A cysteine near the start of a helix marks the site on Prp, a ribosomal processing cysteine protease from the Terrabacteria group. The binder set against it is a 65-residue minibinder with four helices. Every structure and outcome here is a computed prediction, untested by experiment.

Target sequence, possibly one domain of the protein: MIKVDIVYSDKKFVSLLIKGHANTGDYGKDLVCAGVSAVSIGALNALEDSDKFEIKVEQGLVSLIAKEAINEHDLTVIEVMILQLKTIAMAYPNAINIKERK

Starting binder: SKYEEIVKKNFGSLAKKSKTPELQKKQSELILKYFKDAEGKDLVEAFEKLLEDPEFRELAKKMWS

The predicted pose of the binder on its target:
Amino acid sequence: MIKVDIVYSDKKFVSLLIKGHANTGDYGKDLVCAGVSAVSIGALNALEDSDKFEIKVEQGLVSLIAKEAINEHDLTVIEVMILQLKTIAMAYPNAINIKERK
Amino acid sequence: SKYEEIVKKNFGSLAKKSKTPELQKKQSELILKYFKDAEGKDLVEAFEKLLEDPEFRELAKKMWS
Repeated sequence: MIKVDIVYSDKKFVSLLIKGHANTGDYGKDLVCAGVSAVSIGALNALEDSDKFEIKVEQGLVSLIAKEAINEHDLTVIEVMILQLKTIAMAYPNAINIKERK
Repeated sequence: SKYEEIVKKNFGSLAKKSKTPELQKKQSELILKYFKDAEGKDLVEAFEKLLEDPEFRELAKKMWS
């Protein structure tokens, strides 16, 4: 199962962690993998101020941590990424799970 | 485009932050390939084409399988 952990503090984005593997059954596995990569790596590629984040990318892991105030462009990129991950999770709830801490 | 400039700037930076830099770089290159000319009207088509690309599917399986 792919697990997405999203942390907010004072109603502001702090961090996102995507970790795990999509190997629960055969249905939709490849599409979930492709969707998660496209959404997460696509968002990281689109950050204007990527140096203001701590970013880690490796097999089975994407980590994004805000270290400074987030500009309006980057906030929109992050919010769209989260919405798209939630959309995948609604369609494939056995392959991806999202937790939010506020 | 501004999008392409931002993405190309990030290719080297994200690769340095990855323990699997070639896997990350190849995925990023394919994402850019499909989205660099898709402005406003063709984003859905670009996304669909990316998800159907056999090379991208294999890279994503390596990432999350």

That cysteine is the target's C33. Its helix continues through S37 and I41 to N45, and beside it the target's I55 to V62 form two strands joined by a turn. Mutations always refer to the binder, and each round is made on the working design, the best one so far.

## Round 1: Helices 1 and 2

The round combines K9D/N10V/Q24N/Q27L. In helix 1, K9 hydrogen-bonds to the backbone of target E48, and N10 to target S50 and the backbone of N45 and L47. In helix 2, Q24 rests on target V57, while Q27 bonds to target S37 and lies against I41.

The set is predicted to be very harmful and is dropped. The variant cannot be placed on the target with confidence. Valine and leucine cannot make the side-chain hydrogen bonds of N10 and Q27, a plausible cause, though no single mutation can be blamed.

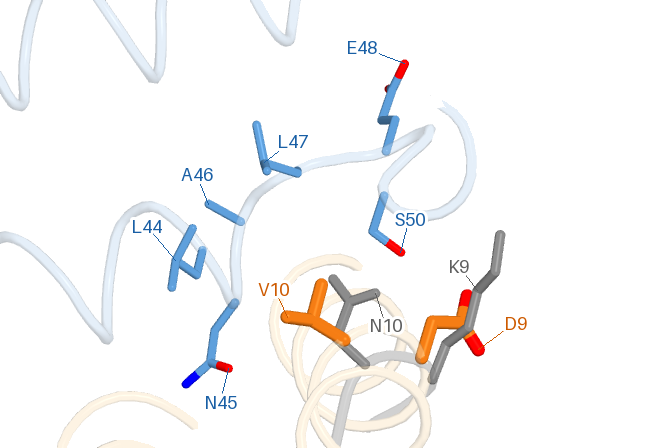
N10V and K9D near target N45, L47, E48 and S50, with old side chains gray, new ones orange and target residues blue. In every panel, a dashed line is a polar contact in that particular model; some don't hold up in repeat predictions, and the text doesn't count them.

## Round 2: Position 64

W64K replaces the tryptophan near the end of helix 4. It sits among target I2, I18, C33, V36, G60, L61 and V62, and hydrogen-bonds to target S37 and, backbone to backbone, A22.

Predicted affinity is far lower, so W64 stays. No reliable binding mode emerges. A flexible, charged lysine probably cannot fill this largely nonpolar pocket, and burying its charge would be costly.

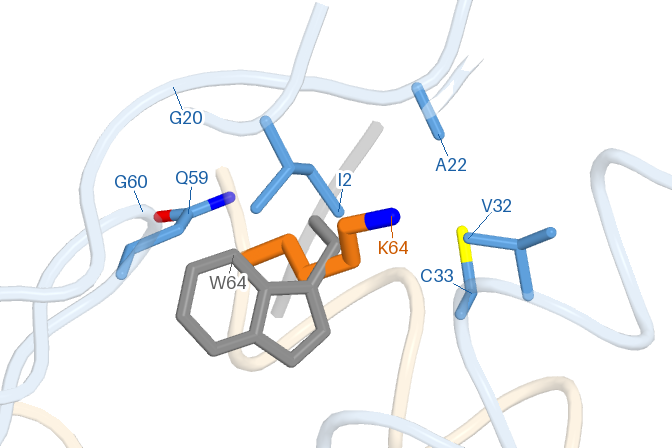
W64K, laid onto the earlier design's pose, near target I2, A22, C33 and G60.

## Round 3: The loop and helices 2 and 4

Next comes S18R/T20N/S28T/M63Y. In the loop after helix 1, S18 bonds to the backbone of target V57, and T20 only grazes target V57 to Q59. S28 in helix 2 bonds to target N45. M63 in helix 4 lies on target E58 and pairs its backbone with G60.

This variant ranks far worse and is set aside. Its placement is too uncertain to show contacts. Crowding where the small serines sat is one possible explanation, but the mutations are not separated.

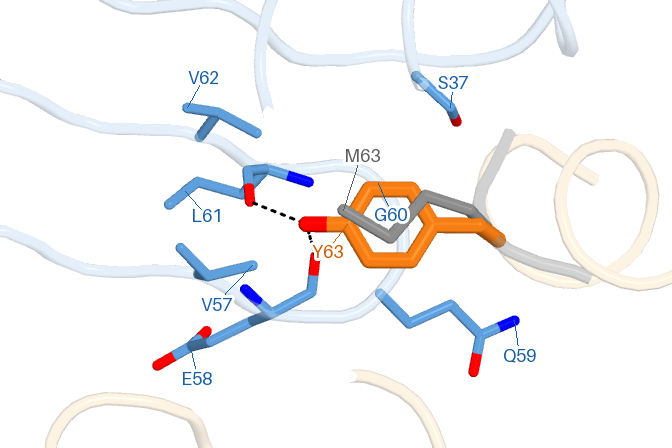
M63Y beside target V57, E58, Q59 and G60.

## Round 4: Positions 10, 17, 19 and 27

N10Y/K17R/K19Y/Q27R revisits the hydrogen-bonding N10 and Q27. It also changes K17, which lies on target I55, and K19, which forms a salt bridge with target E58. Both lysines make backbone hydrogen bonds with target V57.

The combination comes out far behind in the prediction, leaving the starting design in place. Again there is no trustworthy pose. Both sets that replace N10 and Q27 fare badly, which hints that at least one of these amides matters.

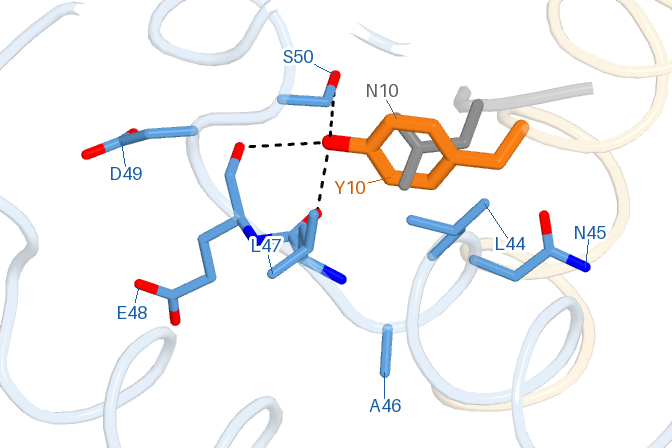
N10Y near target N45, L47, E48 and S50.

## Round 5: Position 24

Q24V alters the helix 2 glutamine that rests on target V57.

The mutation is predicted to be helpful and enters the working design. V24 keeps that contact, and a compact hydrocarbon likely suits the target's valine better than a polar amide does. Nearby, binder K19 gains a backbone hydrogen bond to target E58 and binder L23 reaches target Q59, while binder I6 leaves target E48.

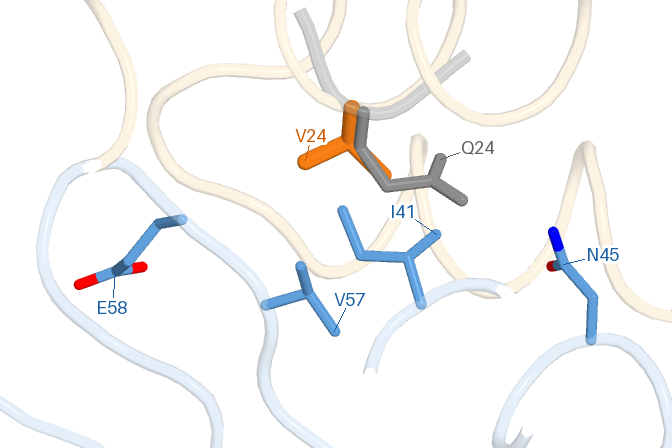
Q24V among target I41, N45, V57 and E58.

## Round 6: Positions 6, 7, 20 and 57

The mutations are I6L/V7S/T20L/R57I. In helix 1, I6 touches target A46 and V7 touches target N45. Loop residue T20 now lies on target Q59 and bonds to its backbone, while R57 in helix 4 hardly reaches target D30 and L31.

Predicted affinity is higher, and all four are carried forward. L6 spans target A46 and E48, S7 makes a backbone hydrogen bond with target N45, L20 stays against target Q59 without the bond, and I57 meets target D30. Binder Y3 also settles onto target N45 and A46, although round 5's new contacts at binder K19 and L23 disappear. A closer fit of helix 1 may contribute, but the credit belongs to the set.

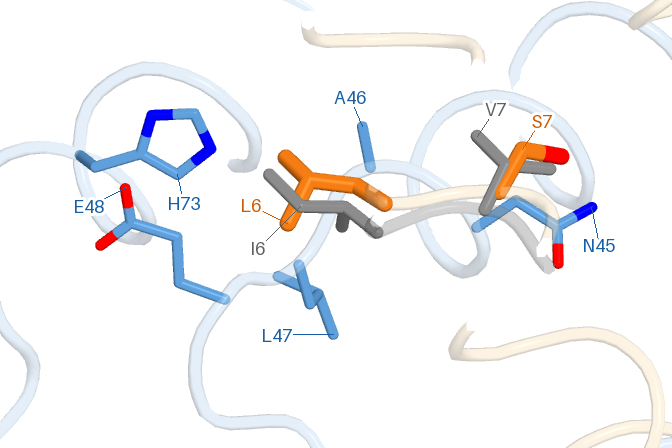
I6L and V7S near target N45, A46 and E48.

## Round 7: Positions 2, 17, 19 and 64

K2S/K17R/K19E/W64F changes three lysines and the pocket tryptophan. K2 forms a salt bridge with target E48, K17 contacts target I55 and V57, and K19 lies on target E58.

Together they are expected to hurt badly, and none is kept. The model finds no dependable arrangement. Phenylalanine is smaller than tryptophan and lacks its ring NH, while E19 would bring a negative charge toward target E58. Either could contribute.

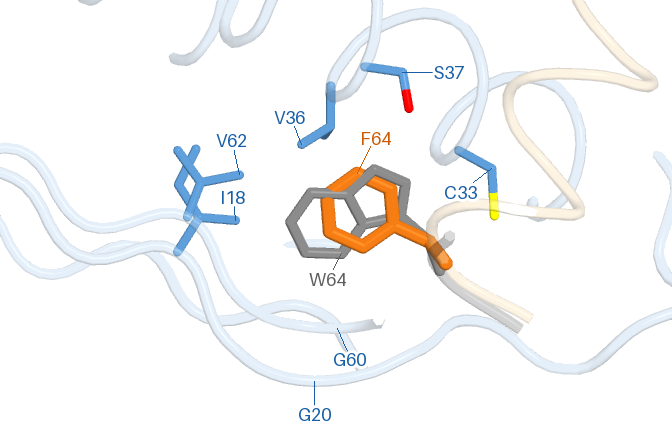
W64F among target I18, C33, V36, S37 and V62.

## Round 8: Position 48

E48K reverses a charge on the binder's helix 3, at a residue with no lasting target contact.

The swap is predicted to be harmless but offers no gain, so the working design is unchanged. K48 also stays clear of the target, which probably explains why its charge matters so little.

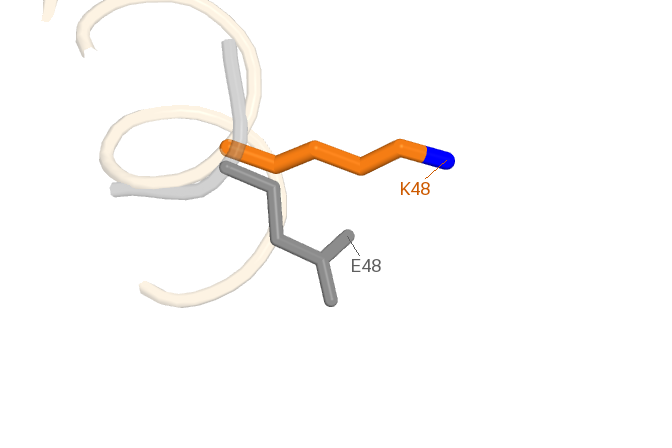
Binder mutation E48K, with no target residue close enough to be drawn.

## Round 9: Position 28

S28N enlarges the helix 2 serine that hydrogen-bonds to target N45.

It ranks far worse, and serine is retained. N28 still bonds to target N45 and even adds contact with I41. However, binder L14 and K17 lose their links to target V57, and binder I31 leaves target G42. The extra bulk seems to push neighbouring parts of the interface out of place.

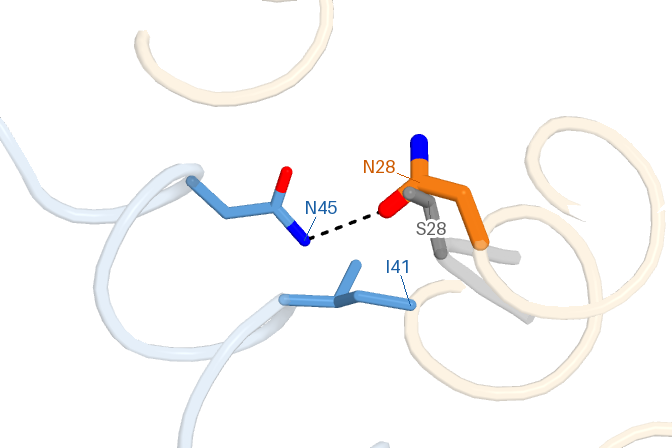
S28N beside target I41 and N45.

## Round 10: Position 28 again

S28P puts proline in place of the same serine, the partner of target N45.

Predicted affinity is much lower, and proline is not adopted. No credible pose is found. Proline has neither a hydroxyl nor a backbone NH and may distort helix 2. Taken with asparagine, this suggests a need for a small polar residue that sits undisturbed in the helix.

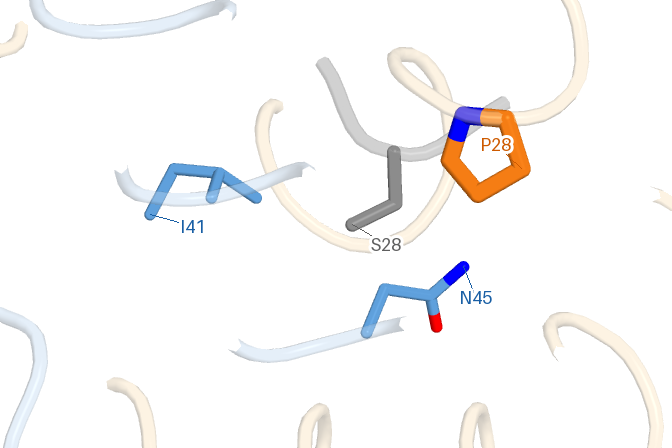
S28P beside target I41 and N45.

## Round 11: Position 56

F56M changes the helix 4 ring that covers target A34, S37 and A38.

Methionine comes out behind in the prediction, so F56 remains. M56 keeps target S37 and A38 but misses A34. Contacts shift elsewhere too: binder L51 moves from target L31 to G35, and binder I57 leaves target D30. These small target side chains leave a shallow surface that a broad, rigid ring probably covers better.

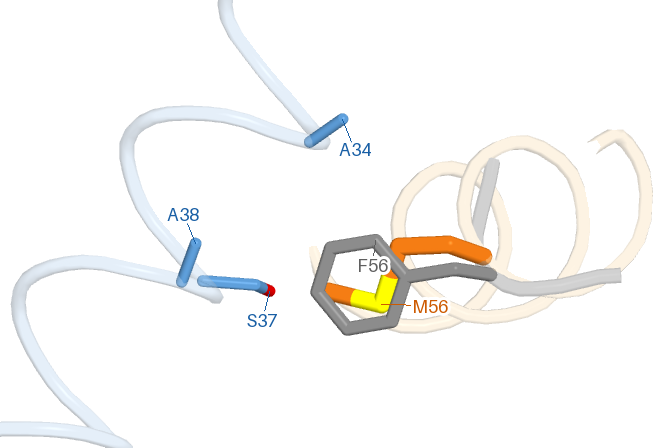
F56M over target A34, S37 and A38.

## Round 12: Position 63

M63F replaces the methionine that lies on target E58 and pairs with the backbone of target G60.

The mutation is expected to hurt and is left out. F63 preserves those interactions and spreads onto target V57, Q59 and V62. Meanwhile binder W64 loses target L61, binder L14 loses target V57, and binder I57 loses target D30. The ring may win its contacts by unsettling its neighbours, including the tryptophan.

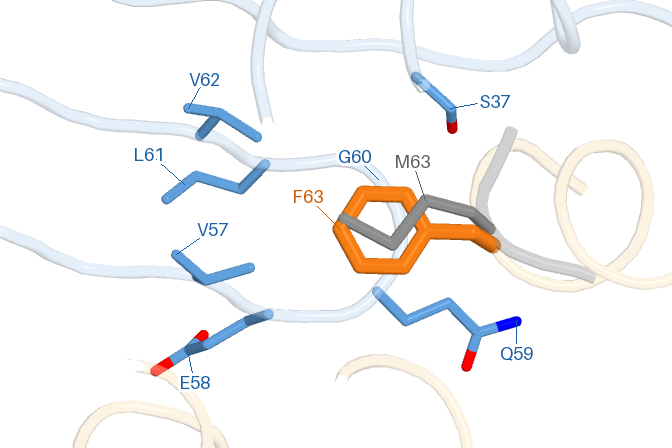
M63F against target V57, E58, Q59 and V62.

## Round 13: Positions 7, 24, 48 and 57

In S7V/V24Q/E48K/I57Q, two positions return to their starting residues. S7 has a backbone bond with target N45, V24 touches target V57, and I57 touches target D30. Binder E48 is away from the interface.

The variant ranks far worse, and the working design stands. V7 touches target N45 without the backbone bond, Q24 still meets target V57, and Q57 only brushes target D30 and A34. Binder Y3 loses target N45 and A46. E48K was neutral alone, so the other three are likelier causes, and round 5 already favors valine at 24.

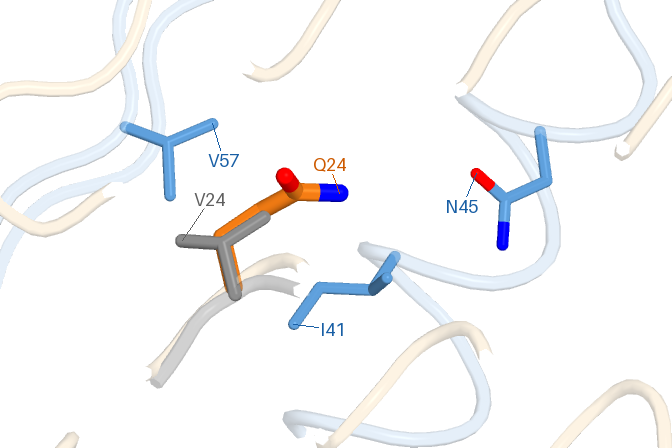
V24Q near target I41, N45 and V57.

## Round 14: Position 3

Y3D replaces the helix 1 tyrosine lying across target N45 and A46.

This is predicted to be strongly harmful, so tyrosine is kept. D3 makes no stable contact, and binder S7, K9 and K17 lose their hydrogen bonds to the backbone of target N45, E48 and V57, respectively. The ring may help seat the whole helix, which a short, charged side chain could not do.

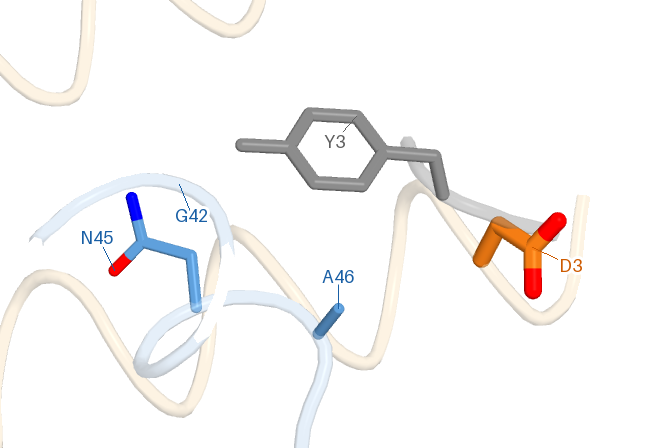
Y3D near target G42, N45 and A46.

## Round 15: Position 2

K2T substitutes the lysine that forms a salt bridge with target E48.

Predicted affinity is about the same, and the working design keeps K2. T2 has no persistent contact, so the bridge appears dispensable, perhaps because water competes for charges at the rim. This also makes K2S a less likely culprit in round 7.

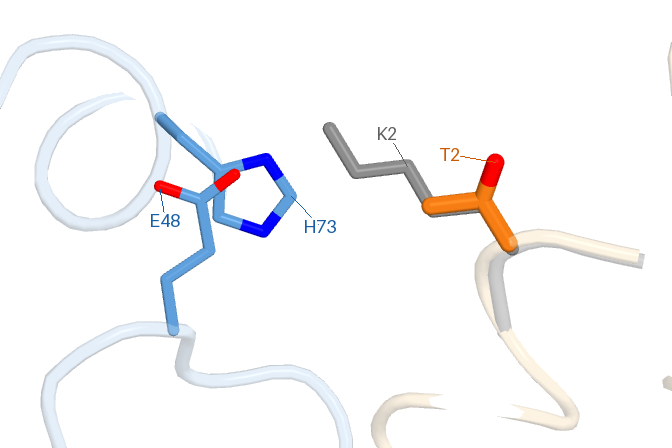
K2T near target E48 and H73.

## Round 16: Helices 1 and 4

L14M/K17L/K61R/K62L acts on both helices at once. L14 touches target L44 and V57, and K17 lies on target I55 with a backbone bond to V57. K61 forms a salt bridge with target D30, and the backbone of K62 bonds to target Q59.

The set falls far behind in the prediction and is discarded. M14 shifts to target N45, L17 loses steady contact, and R61 only skims target D30 and C33, though L62 keeps its backbone bond. Binder K2 and Y3 also lose their target contacts. Helix 1 appears to have shifted, but which mutation drives this is unresolved.

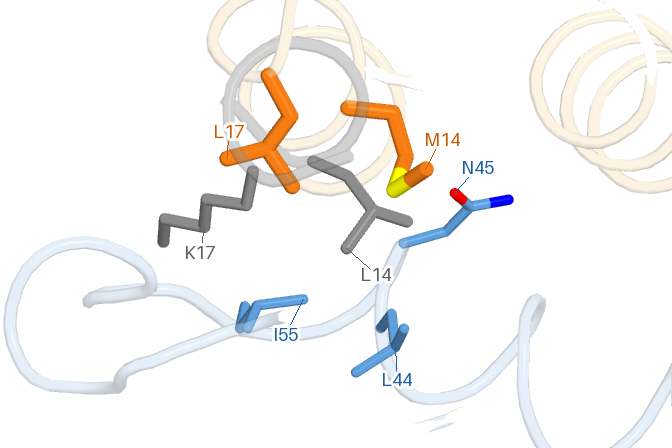
K17L and L14M near target L44, N45 and I55, with the old binder laid onto the new pose.

## Round 17: Position 61

K61F changes only the lysine that lies against target D30 and pairs with its charge.

Predicted affinity is lower, so K61 stays. F61 rests on target K29 instead, and a new salt bridge between binder K19 and target E58 does not make up the difference. The lost charge pairing with target D30 is the likely cost.

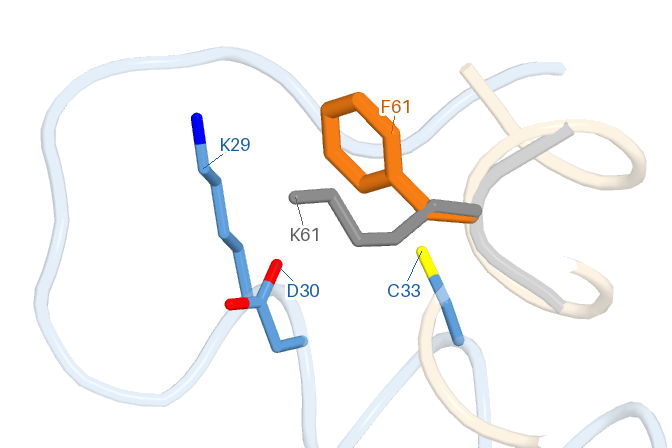
K61F near target K29, D30 and C33.

## Round 18: Position 11

F11I changes a helix 1 phenylalanine that leans on target N45.

Isoleucine ranks better and joins the working design. I11 scarcely touches target N45. Binder K2 gains target H73, while binder Y3 loses target N45 and binder S18 no longer packs against target V57. These contacts do not explain the improvement.

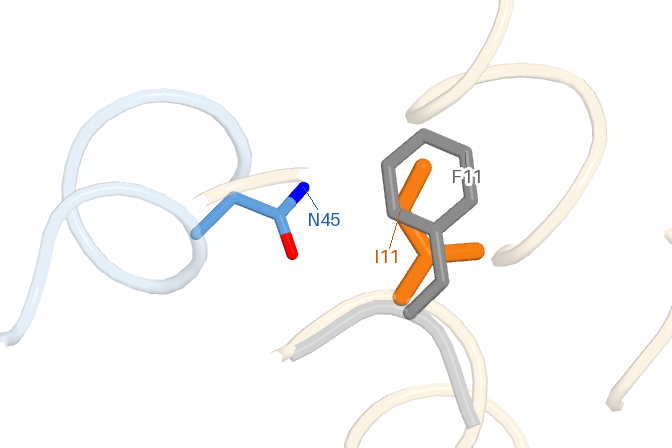
F11I beside target N45.

## The resulting design

The best design overall carries I6L/V7S/F11I/T20L/Q24V/R57I. It ranks far better than the start, and its interface is predicted with confidence.

Final binder: SKYEELSKKNIGSLAKKSKLPELVKKQSELILKYFKDAEGKDLVEAFEKLLEDPEFIELAKKMWS

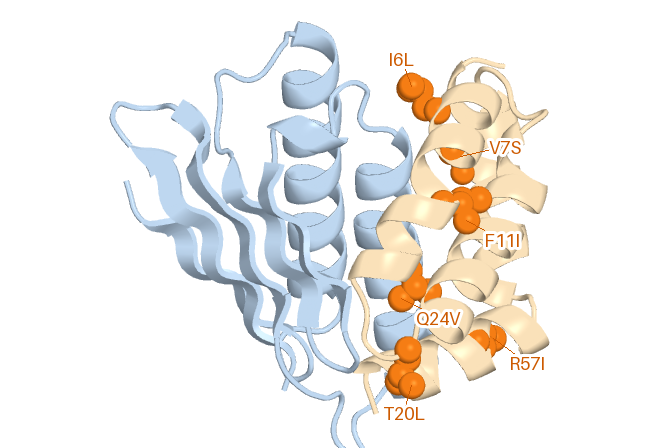
The final complex, with the target pale blue, the binder pale orange and side chains that differ from the start as orange spheres.

## What the target wants

The predictions favor tryptophan at binder position 64, filling the pocket beside target C33, with methionine at 63 and lysine at 61 facing target D30. They favor phenylalanine at 56 over the target's helix, where binder I31, F47 and L51 also lie, although those were never varied. Position 24 prefers valine to glutamine against target V57.

Around target N45 and A46, the predictions favor a small serine at binder position 28, tyrosine at 3 and isoleucine rather than phenylalanine at 11. The hydrogen-bonding N10 and Q27 look worth preserving, as do the binder's L6, S7, L20 and I57, but that evidence comes only from combined mutations. Binder positions 2 and 48 tolerate the substitutions tried there alone.

The predictions argue against a charge in the tryptophan pocket, aspartate at 3, extra bulk or proline at 28, and phenylalanine at 61 or 63. A side chain that gains contacts of its own can still lower predicted affinity, apparently by costing its neighbours theirs.